# Fitting a nanobody to the charged and greasy surface of ClpS

This site on ClpS, a bacterial adapter for the ATP-dependent Clp protease, mixes exposed hydrophobic side chains with acids and arginines. A binder has to cover the greasy parts without burying a charge that has no partner.

Target sequence: MATETHGDVVLEAEKSKLKPPPMFKVILLNDDFTPMDFVVAVLQTFFSMNREQATKIMLKVHMDGAGVCGVYTSDVATAKVEQVVTFARKHEHPLRCVMEET

Starting nanobody: QVQLVESGGGLVQAGGSLRLSCAASGFTYPVWRMEWYRQAPGKEREGVALLLAEGHGTRYADSVKGRFTISRDNAKNTVYLQMNSLKPEDTAVYYCNVVSDKTIVEYEEYWGQGTQVTVSA

The two are predicted to dock like this:
Amino acid sequence: MATETHGDVVLEAEKSKLKPPPMFKVILLNDDFTPMDFVVAVLQTFFSMNREQATKIMLKVHMDGAGVCGVYTSDVATAKVEQVVTFARKHEHPLRCVMEET
Amino acid sequence: QVQLVESGGGLVQAGGSLRLSCAASGFTYPVWRMEWYRQAPGKEREGVALLLAEGHGTRYADSVKGRFTISRDNAKNTVYLQMNSLKPEDTAVYYCNVVSDKTIVEYEEYWGQGTQVTVSA
């Protein structure tokens, strides 16, 4: 049986040489039970998309299984993921949101 | 080591019933979500039934509402799919999917190996 871990990325203390901070994609994952209009609402509410933009990303999530909502520093990406998952659970939807270093 | 073991598949005539089981073991964190998916030959995998953490309810695909029931026996750490009034179009490999939460933003997802259900006319 295959297993896959989804979750947080370890924050690194900035210490030695100047490096650009690592950036993270925030990604919505498709499921067969979360309504499409809820996904649009999430994108508009938490990712500052207008309806047209949100609909395009929602369709990409539906058709491709995943859609990138934005790219942020680790702290911002973590906050976005938490907001989305909290909102989805409040509304009893199984919508998943993850972050992935670019 | 996390394991999901599906059982209960088989051959049944249309109108019949089967109960699928997904025995889960080895989880470190509470199970937040259990799903049954199915995949017929040449088709994409589709969600059939969803059981959320206690108090958050169940969901069903329209094609199975009223015929299928998802449930959990916490003592046995097992999830069931009761399938009644089976139709030939329900023929597929059925997969158990489990999501286990570490935190609100960290979770683990696991898939079972699948169990074949064949419904003859």
């Amino acid at each position: 049986m295959a297993t896959e871990t989804h979750g947080d990325v370890v924050l690194e203390a900035e210490k030695s040489k100047l490096k650009p901070p690592p950036m993270f994609k925030v990604i919505l994952l498709n499921d067969d039970f979360t309504p499409m209009d809820f996904v649009v609402a999430v994108l508009q509410t938490f990712f500052s998309m207008n309806r047209e933009q949100a609909t395009k990303i929602m369709l990409k999530v539906h058709m491709d299984g995943a859609g990138v909502c934005g790219v942020y520093t680790s702290d911002v990406a973590t906050a976005k993921v938490e907001q989305v998952v909290t909102f989805a659970r409040k509304h009893e939807h199984p919508l998943r949101c993850v972050m992935e270093e670019t | 080591q996390v394991q999901l073991v599906e059982s209960g598949g088989g051959l049944v005539q249309a109108g019949g019933s089967l109960r699928l089981s997904c025995a889960a073991s080895g989880f470190t964190y509470p199970v937040w979500r259990m799903e049954w998916y199915r995949q017929a030959p040449g088709k994409e995998r589709e969600g059939v039934a969803l059981l959320l953490a206690e108090g958050h309810g169940t969901r069903y695909a329209d094609s199975v509402k009223g015929r299928f029931t998802i449930s959990r026996d916490n003592a046995k750490n097992t999830v069931y799919l009761q399938m009644n009034s089976l139709k030939p179009e329900d023929t597929a490999v059925y997969y158990c999917n489990v999501v286990s939460d570490k935190t609100i933003v960290e979770y683990e997802e696991y898939w079972g190996q699948g169990t074949q259900v064949t419904v003859s006319a």

The structures and all effects on binding were computed, not measured. Numbering is sequential along each chain and follows no antibody scheme. Each mutant was built on and compared with the reference, the best design up to that point.

## The framework and the patch around F33

The first mutant combined E46Y and V48P in the framework, where E46 had grazed target D32 and V48 had grazed target F33. It was predicted to bind worse and could not be docked with confidence. Proline lacks a backbone NH and may have distorted the strand, but the two mutations were not separated.

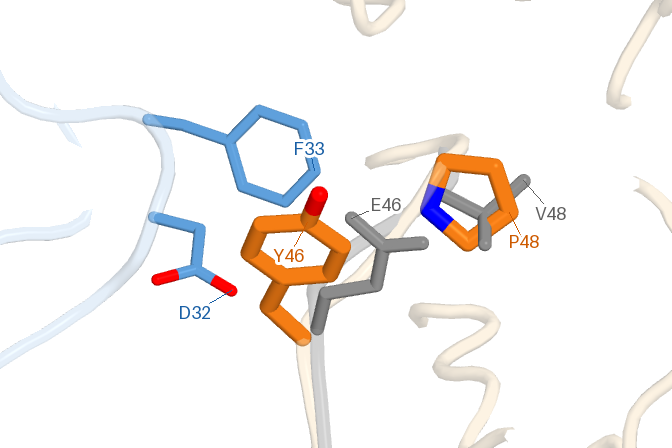
E46Y and V48P laid onto the reference pose near target D32 and F33, with old side chains gray, new ones orange and target residues blue. Dashes in these pictures mark polar contacts in a single prediction; the text goes by what most predictions agree on, which may be fewer bonds.

Next came L50P in CDR2 with Y107F in CDR3. L50 had rested on target F33 and P94, and Y107 on target R96 and V98. The predicted effect was strongly negative. No reliable pose emerged, and the suspicion again fell on proline, which would both shrink a hydrophobic contact and constrain the backbone.

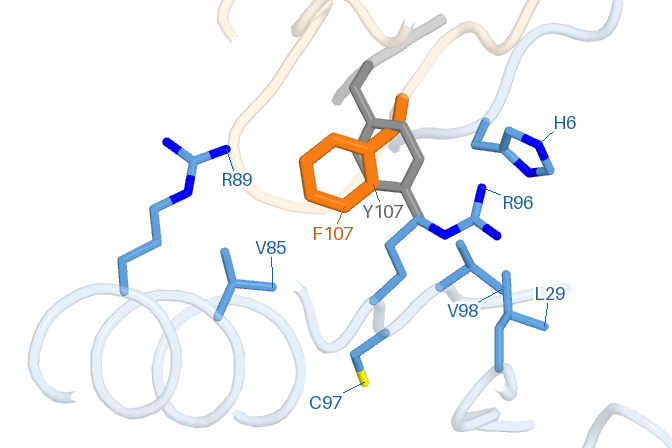
Y107F laid onto the reference pose, near target R96 and V98.

E46Y and Y107F were then paired, replacing the glutamate at the edge of target D32 and the tyrosine on target R96 and V98. This mutant was a better predicted binder and became the reference. The contacts were essentially unchanged and did not explain the gain, although removing an acid near D32 may have helped. The result did implicate the prolines in the earlier setbacks.

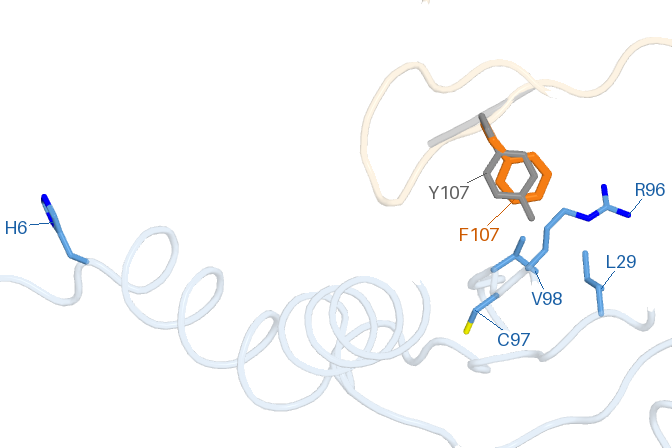
Y107F beside target L29, R96 and V98.

## The CDR2 rim and the ring at position 107

G55S added a small polar side chain in CDR2, where glycine had only brushed target E92. It was predicted to stabilize the complex and was carried forward. Serine itself made little contact, but binder W32 now lay against target R96 and binder R59 hydrogen-bonded to target H93, suggesting an indirect effect on how the loops sat.

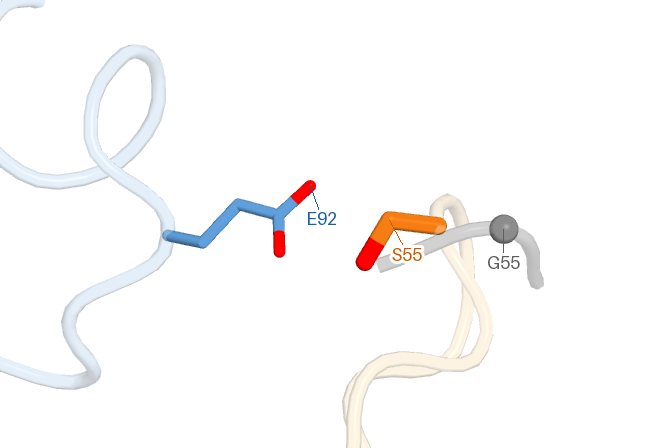
G55S next to target E92.

Y29F, at a CDR1 position with no lasting target contact, was combined with S55G, which removed the serine bordering target E92. Predicted binding was worse. Neither new residue held a steady contact. Undoing the preceding gain could have accounted for this, though Y29F may have contributed.

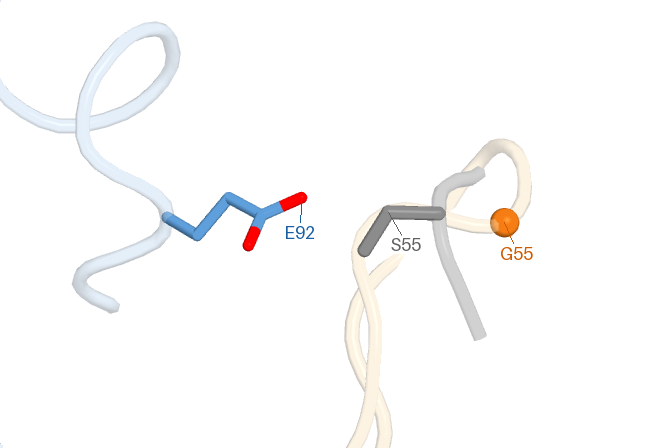
S55G beside target E92.

F107Y returned a hydroxyl to the ring lying on target R96 and V98. The predicted effect was neutral, so the reference kept F107. Tyrosine covered the same residues, suggesting that the hydroxyl mattered little and that E46Y may have supplied the earlier gain.

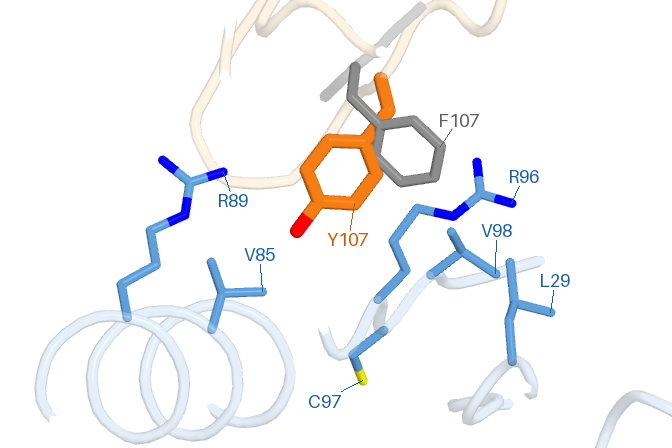
F107Y among target R89, R96 and V98.

## Close contacts along D32, F33 and R89

G47N replaced a framework glycine whose backbone hydrogen-bonded to target D32. The mutant was predicted to bind far worse. Asparagine kept that bond and pressed against D32 and F33, but binder E35 lost target F33, binder W32 lost target R96, and binder R59 lost its bond to target H93. The added side chain probably acted as a wedge that shifted the binder.

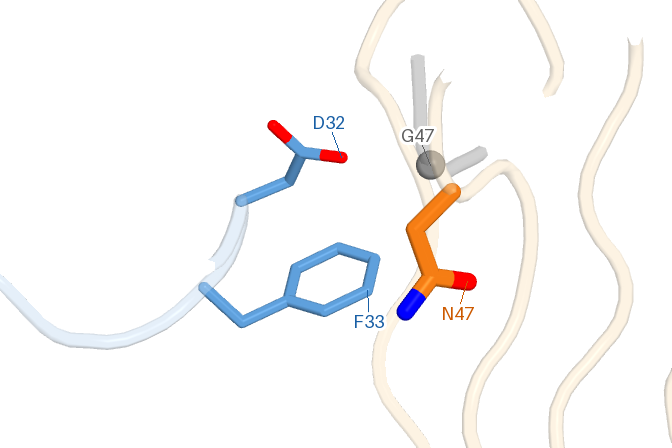
G47N against target D32 and F33.

In CDR3, D101I replaced the aspartate that formed a salt bridge with target R89. This was predicted to destabilize the complex severely. Isoleucine still touched the arginine, but hydrophobic contact apparently could not make up for the lost charge pairing.

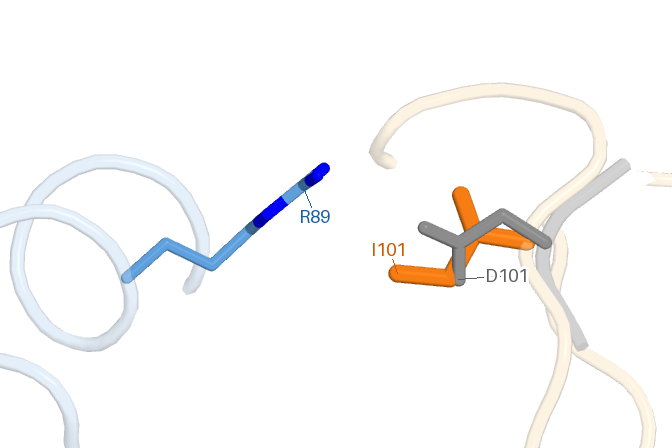
D101I beside target R89.

L50W put a large aromatic ring in place of the leucine on target F33 and P94. The result was a much poorer predicted binder, with no dependable pose. Tryptophan was probably too bulky. Together with the L50P mutant, this suggested a snug site suited to leucine's size and shape.

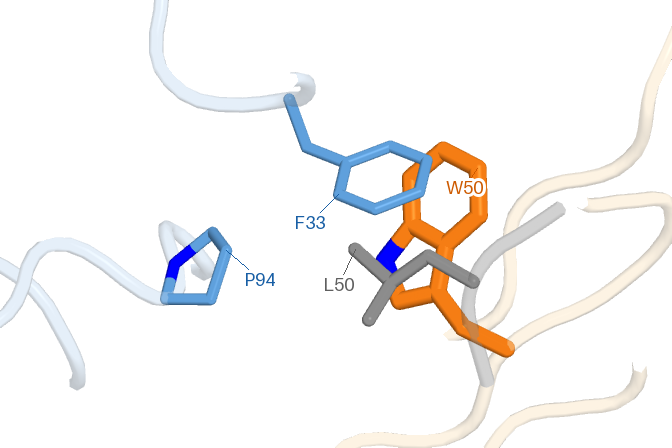
L50W at target F33 and P94.

L52Q and I104Y altered two loops at once. In CDR2, L52 had leaned on target E92, while in CDR3, I104 had sat on the target helix at E82 and V85. The predicted effect was strongly negative, and the binder's placement became uncertain. Added polarity at 52, added bulk at 104, or both could have been responsible.

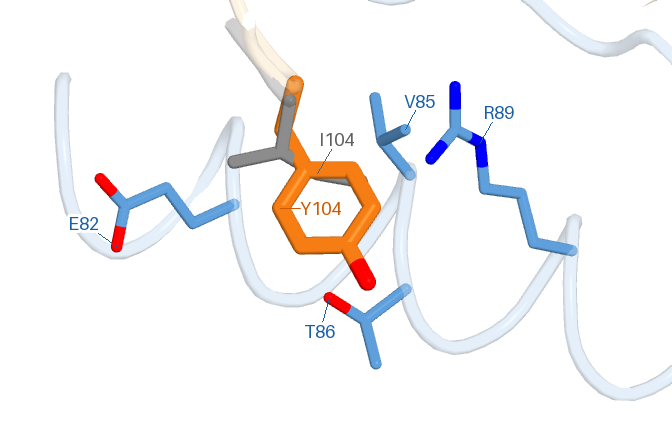
I104Y near target E82, V85, T86 and R89.

## CDR3 and the two arginines

V99E and I104L were both in CDR3, where V99 had just reached target R96 and I104 had covered target E82 and V85. The pair was predicted to bind better and became the reference. E99 formed a salt bridge with R96, as did binder D101, while L104 kept the helix contacts and added a backbone hydrogen bond to R96.

Binder S55 also settled against target E92, while binder W32 left R96 and binder R33 left target P94. A second acid plausibly suited this arginine-rich patch, but neither mutation was tested alone.

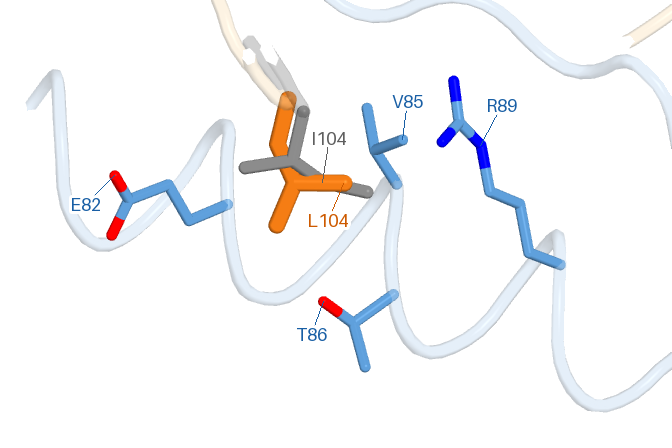
I104L against target E82, V85, T86 and R89.

F107L exchanged the ring on target R96 and V98 for a smaller aliphatic group. Predicted binding worsened. Leucine only skimmed target R89. Binder D101 and L104 lost their bonds to R96, and L104 slipped off target V85. R96 instead paired with binder E109 and lay near the like-charged binder R33. A flat ring, whether phenylalanine or tyrosine, seemed to help hold this arginine in place.

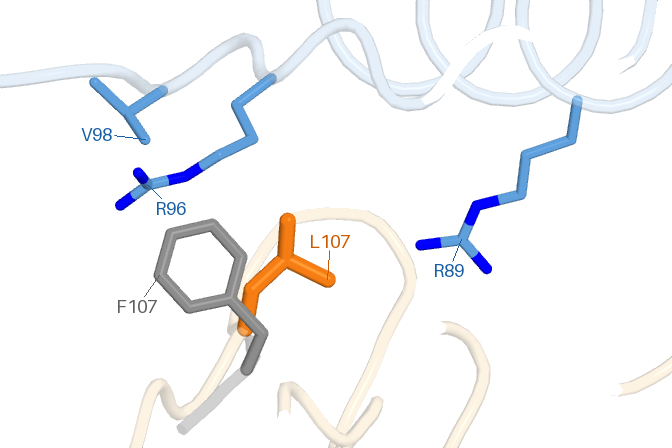
F107L near target R89, R96 and V98.

S55G was now tested alone, removing a serine that by this stage touched and hydrogen-bonded to target E92. The predicted effect was positive, and the glycine was carried forward. It made only faint contact with E92, and binder W32 lost target P94, but binder E99 gained a salt bridge to target R89 and L104 also reached that arginine. Since serine had been favored earlier, the preference at 55 apparently depended on the CDR3 sequence.

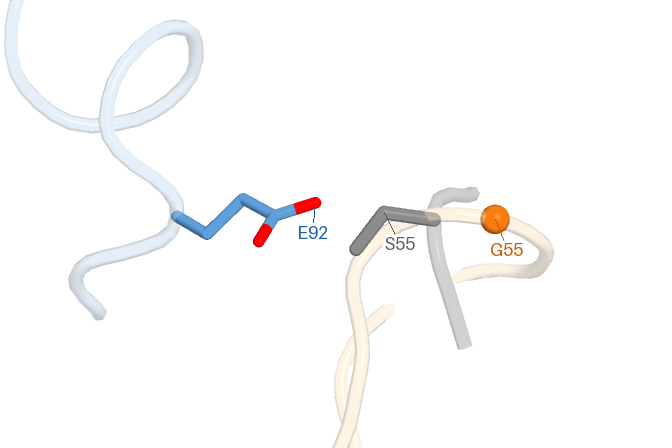
S55G facing target E92.

## The CDR3 tip, CDR2 and the framework strand

V105L lengthened a side chain that had nestled against target V81, E82 and M99. This made a poorer predicted binder. Leucine kept V81 and E82 but traded M99 for target T78, suggesting that the compact, branched valine fitted the spot more closely.

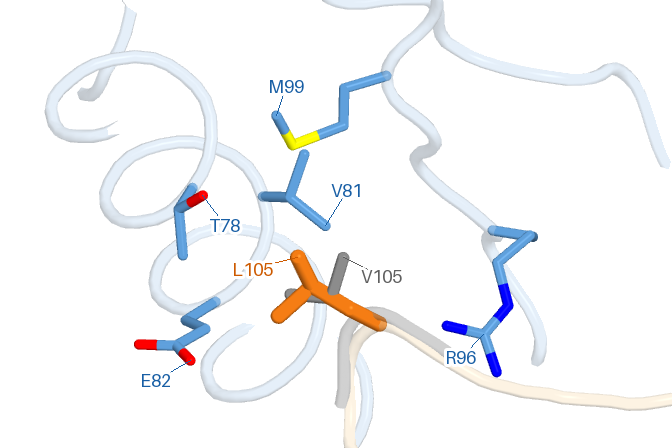
V105L among target T78, V81, E82 and M99.

G55Q was paired with V105P, replacing the glycine at the fringe of target E92 and the valine on target V81, E82 and M99. The mutant was predicted to bind much worse. Glutamine reached E92, and proline kept V81 and M99 but lost E82. Despite some new packing elsewhere, the salt bridges from binder E99 to target R89 and from binder D101 to target R96 disappeared. Proline may have reshaped CDR3, though Q55 could have shared the blame.

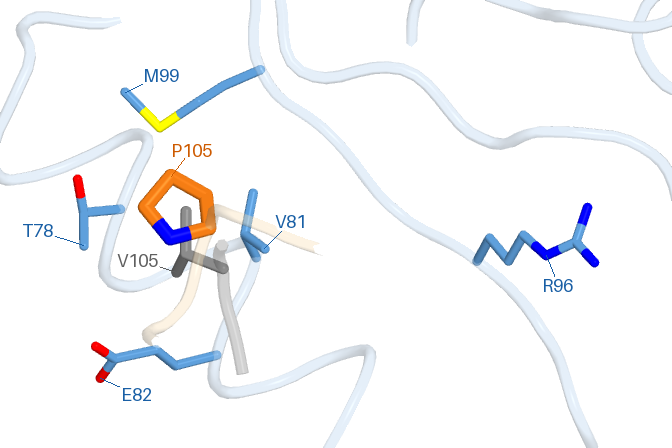
V105P near target V81, E82, R96 and M99.

A49P changed a framework alanine that had only marginal contact with target F33. It was predicted to destabilize the complex greatly, and no trustworthy pose was found. Proline probably disturbed the strand that carries G47 and L50.

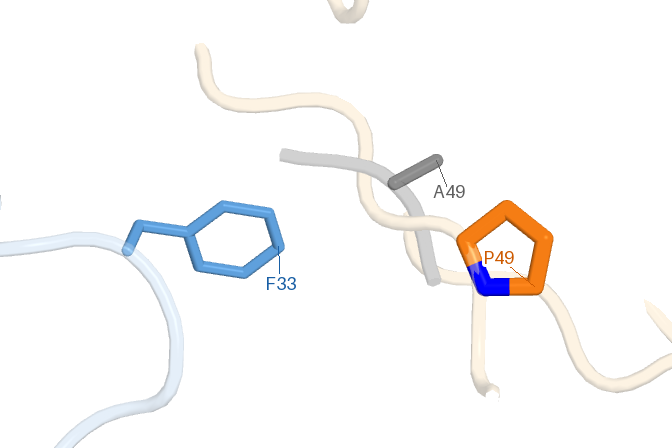
A49P beside target F33.

## What the ClpS surface favored

The best design overall carried E46Y, V99E, I104L and Y107F, with position 55 back at glycine. It was predicted to bind far better than the starting nanobody, and its interface was modelled with confidence.

Final nanobody: QVQLVESGGGLVQAGGSLRLSCAASGFTYPVWRMEWYRQAPGKERYGVALLLAEGHGTRYADSVKGRFTISRDNAKNTVYLQMNSLKPEDTAVYYCNVESDKTLVEFEEYWGQGTQVTVSA

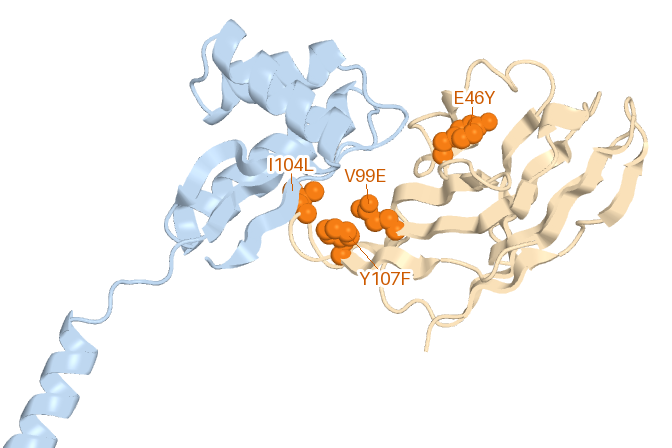
The final complex, with ClpS pale blue, the nanobody pale orange and side chains that differ from the start as orange spheres.

The predictions favored acids at binder positions 99 and 101, each pairing with both target R89 and R96, and an aromatic ring at 107 over target R96 and V98. They favored modest aliphatic side chains on the hydrophobic patches: binder L104 on target V85, binder V105 on target V81 and M99, and binder L50 and L52 around target F33 and P94. Binder G47 was best left without a side chain beside target D32, while the choice of glycine or serine at 55 depended on context.

The changes to avoid, on these predictions, were extra bulk at 47, 50 or 105 and loss of the acid at 101 or the ring at 107. Every mutant with a proline introduced at 48, 49, 50 or 105 was also predicted to bind worse.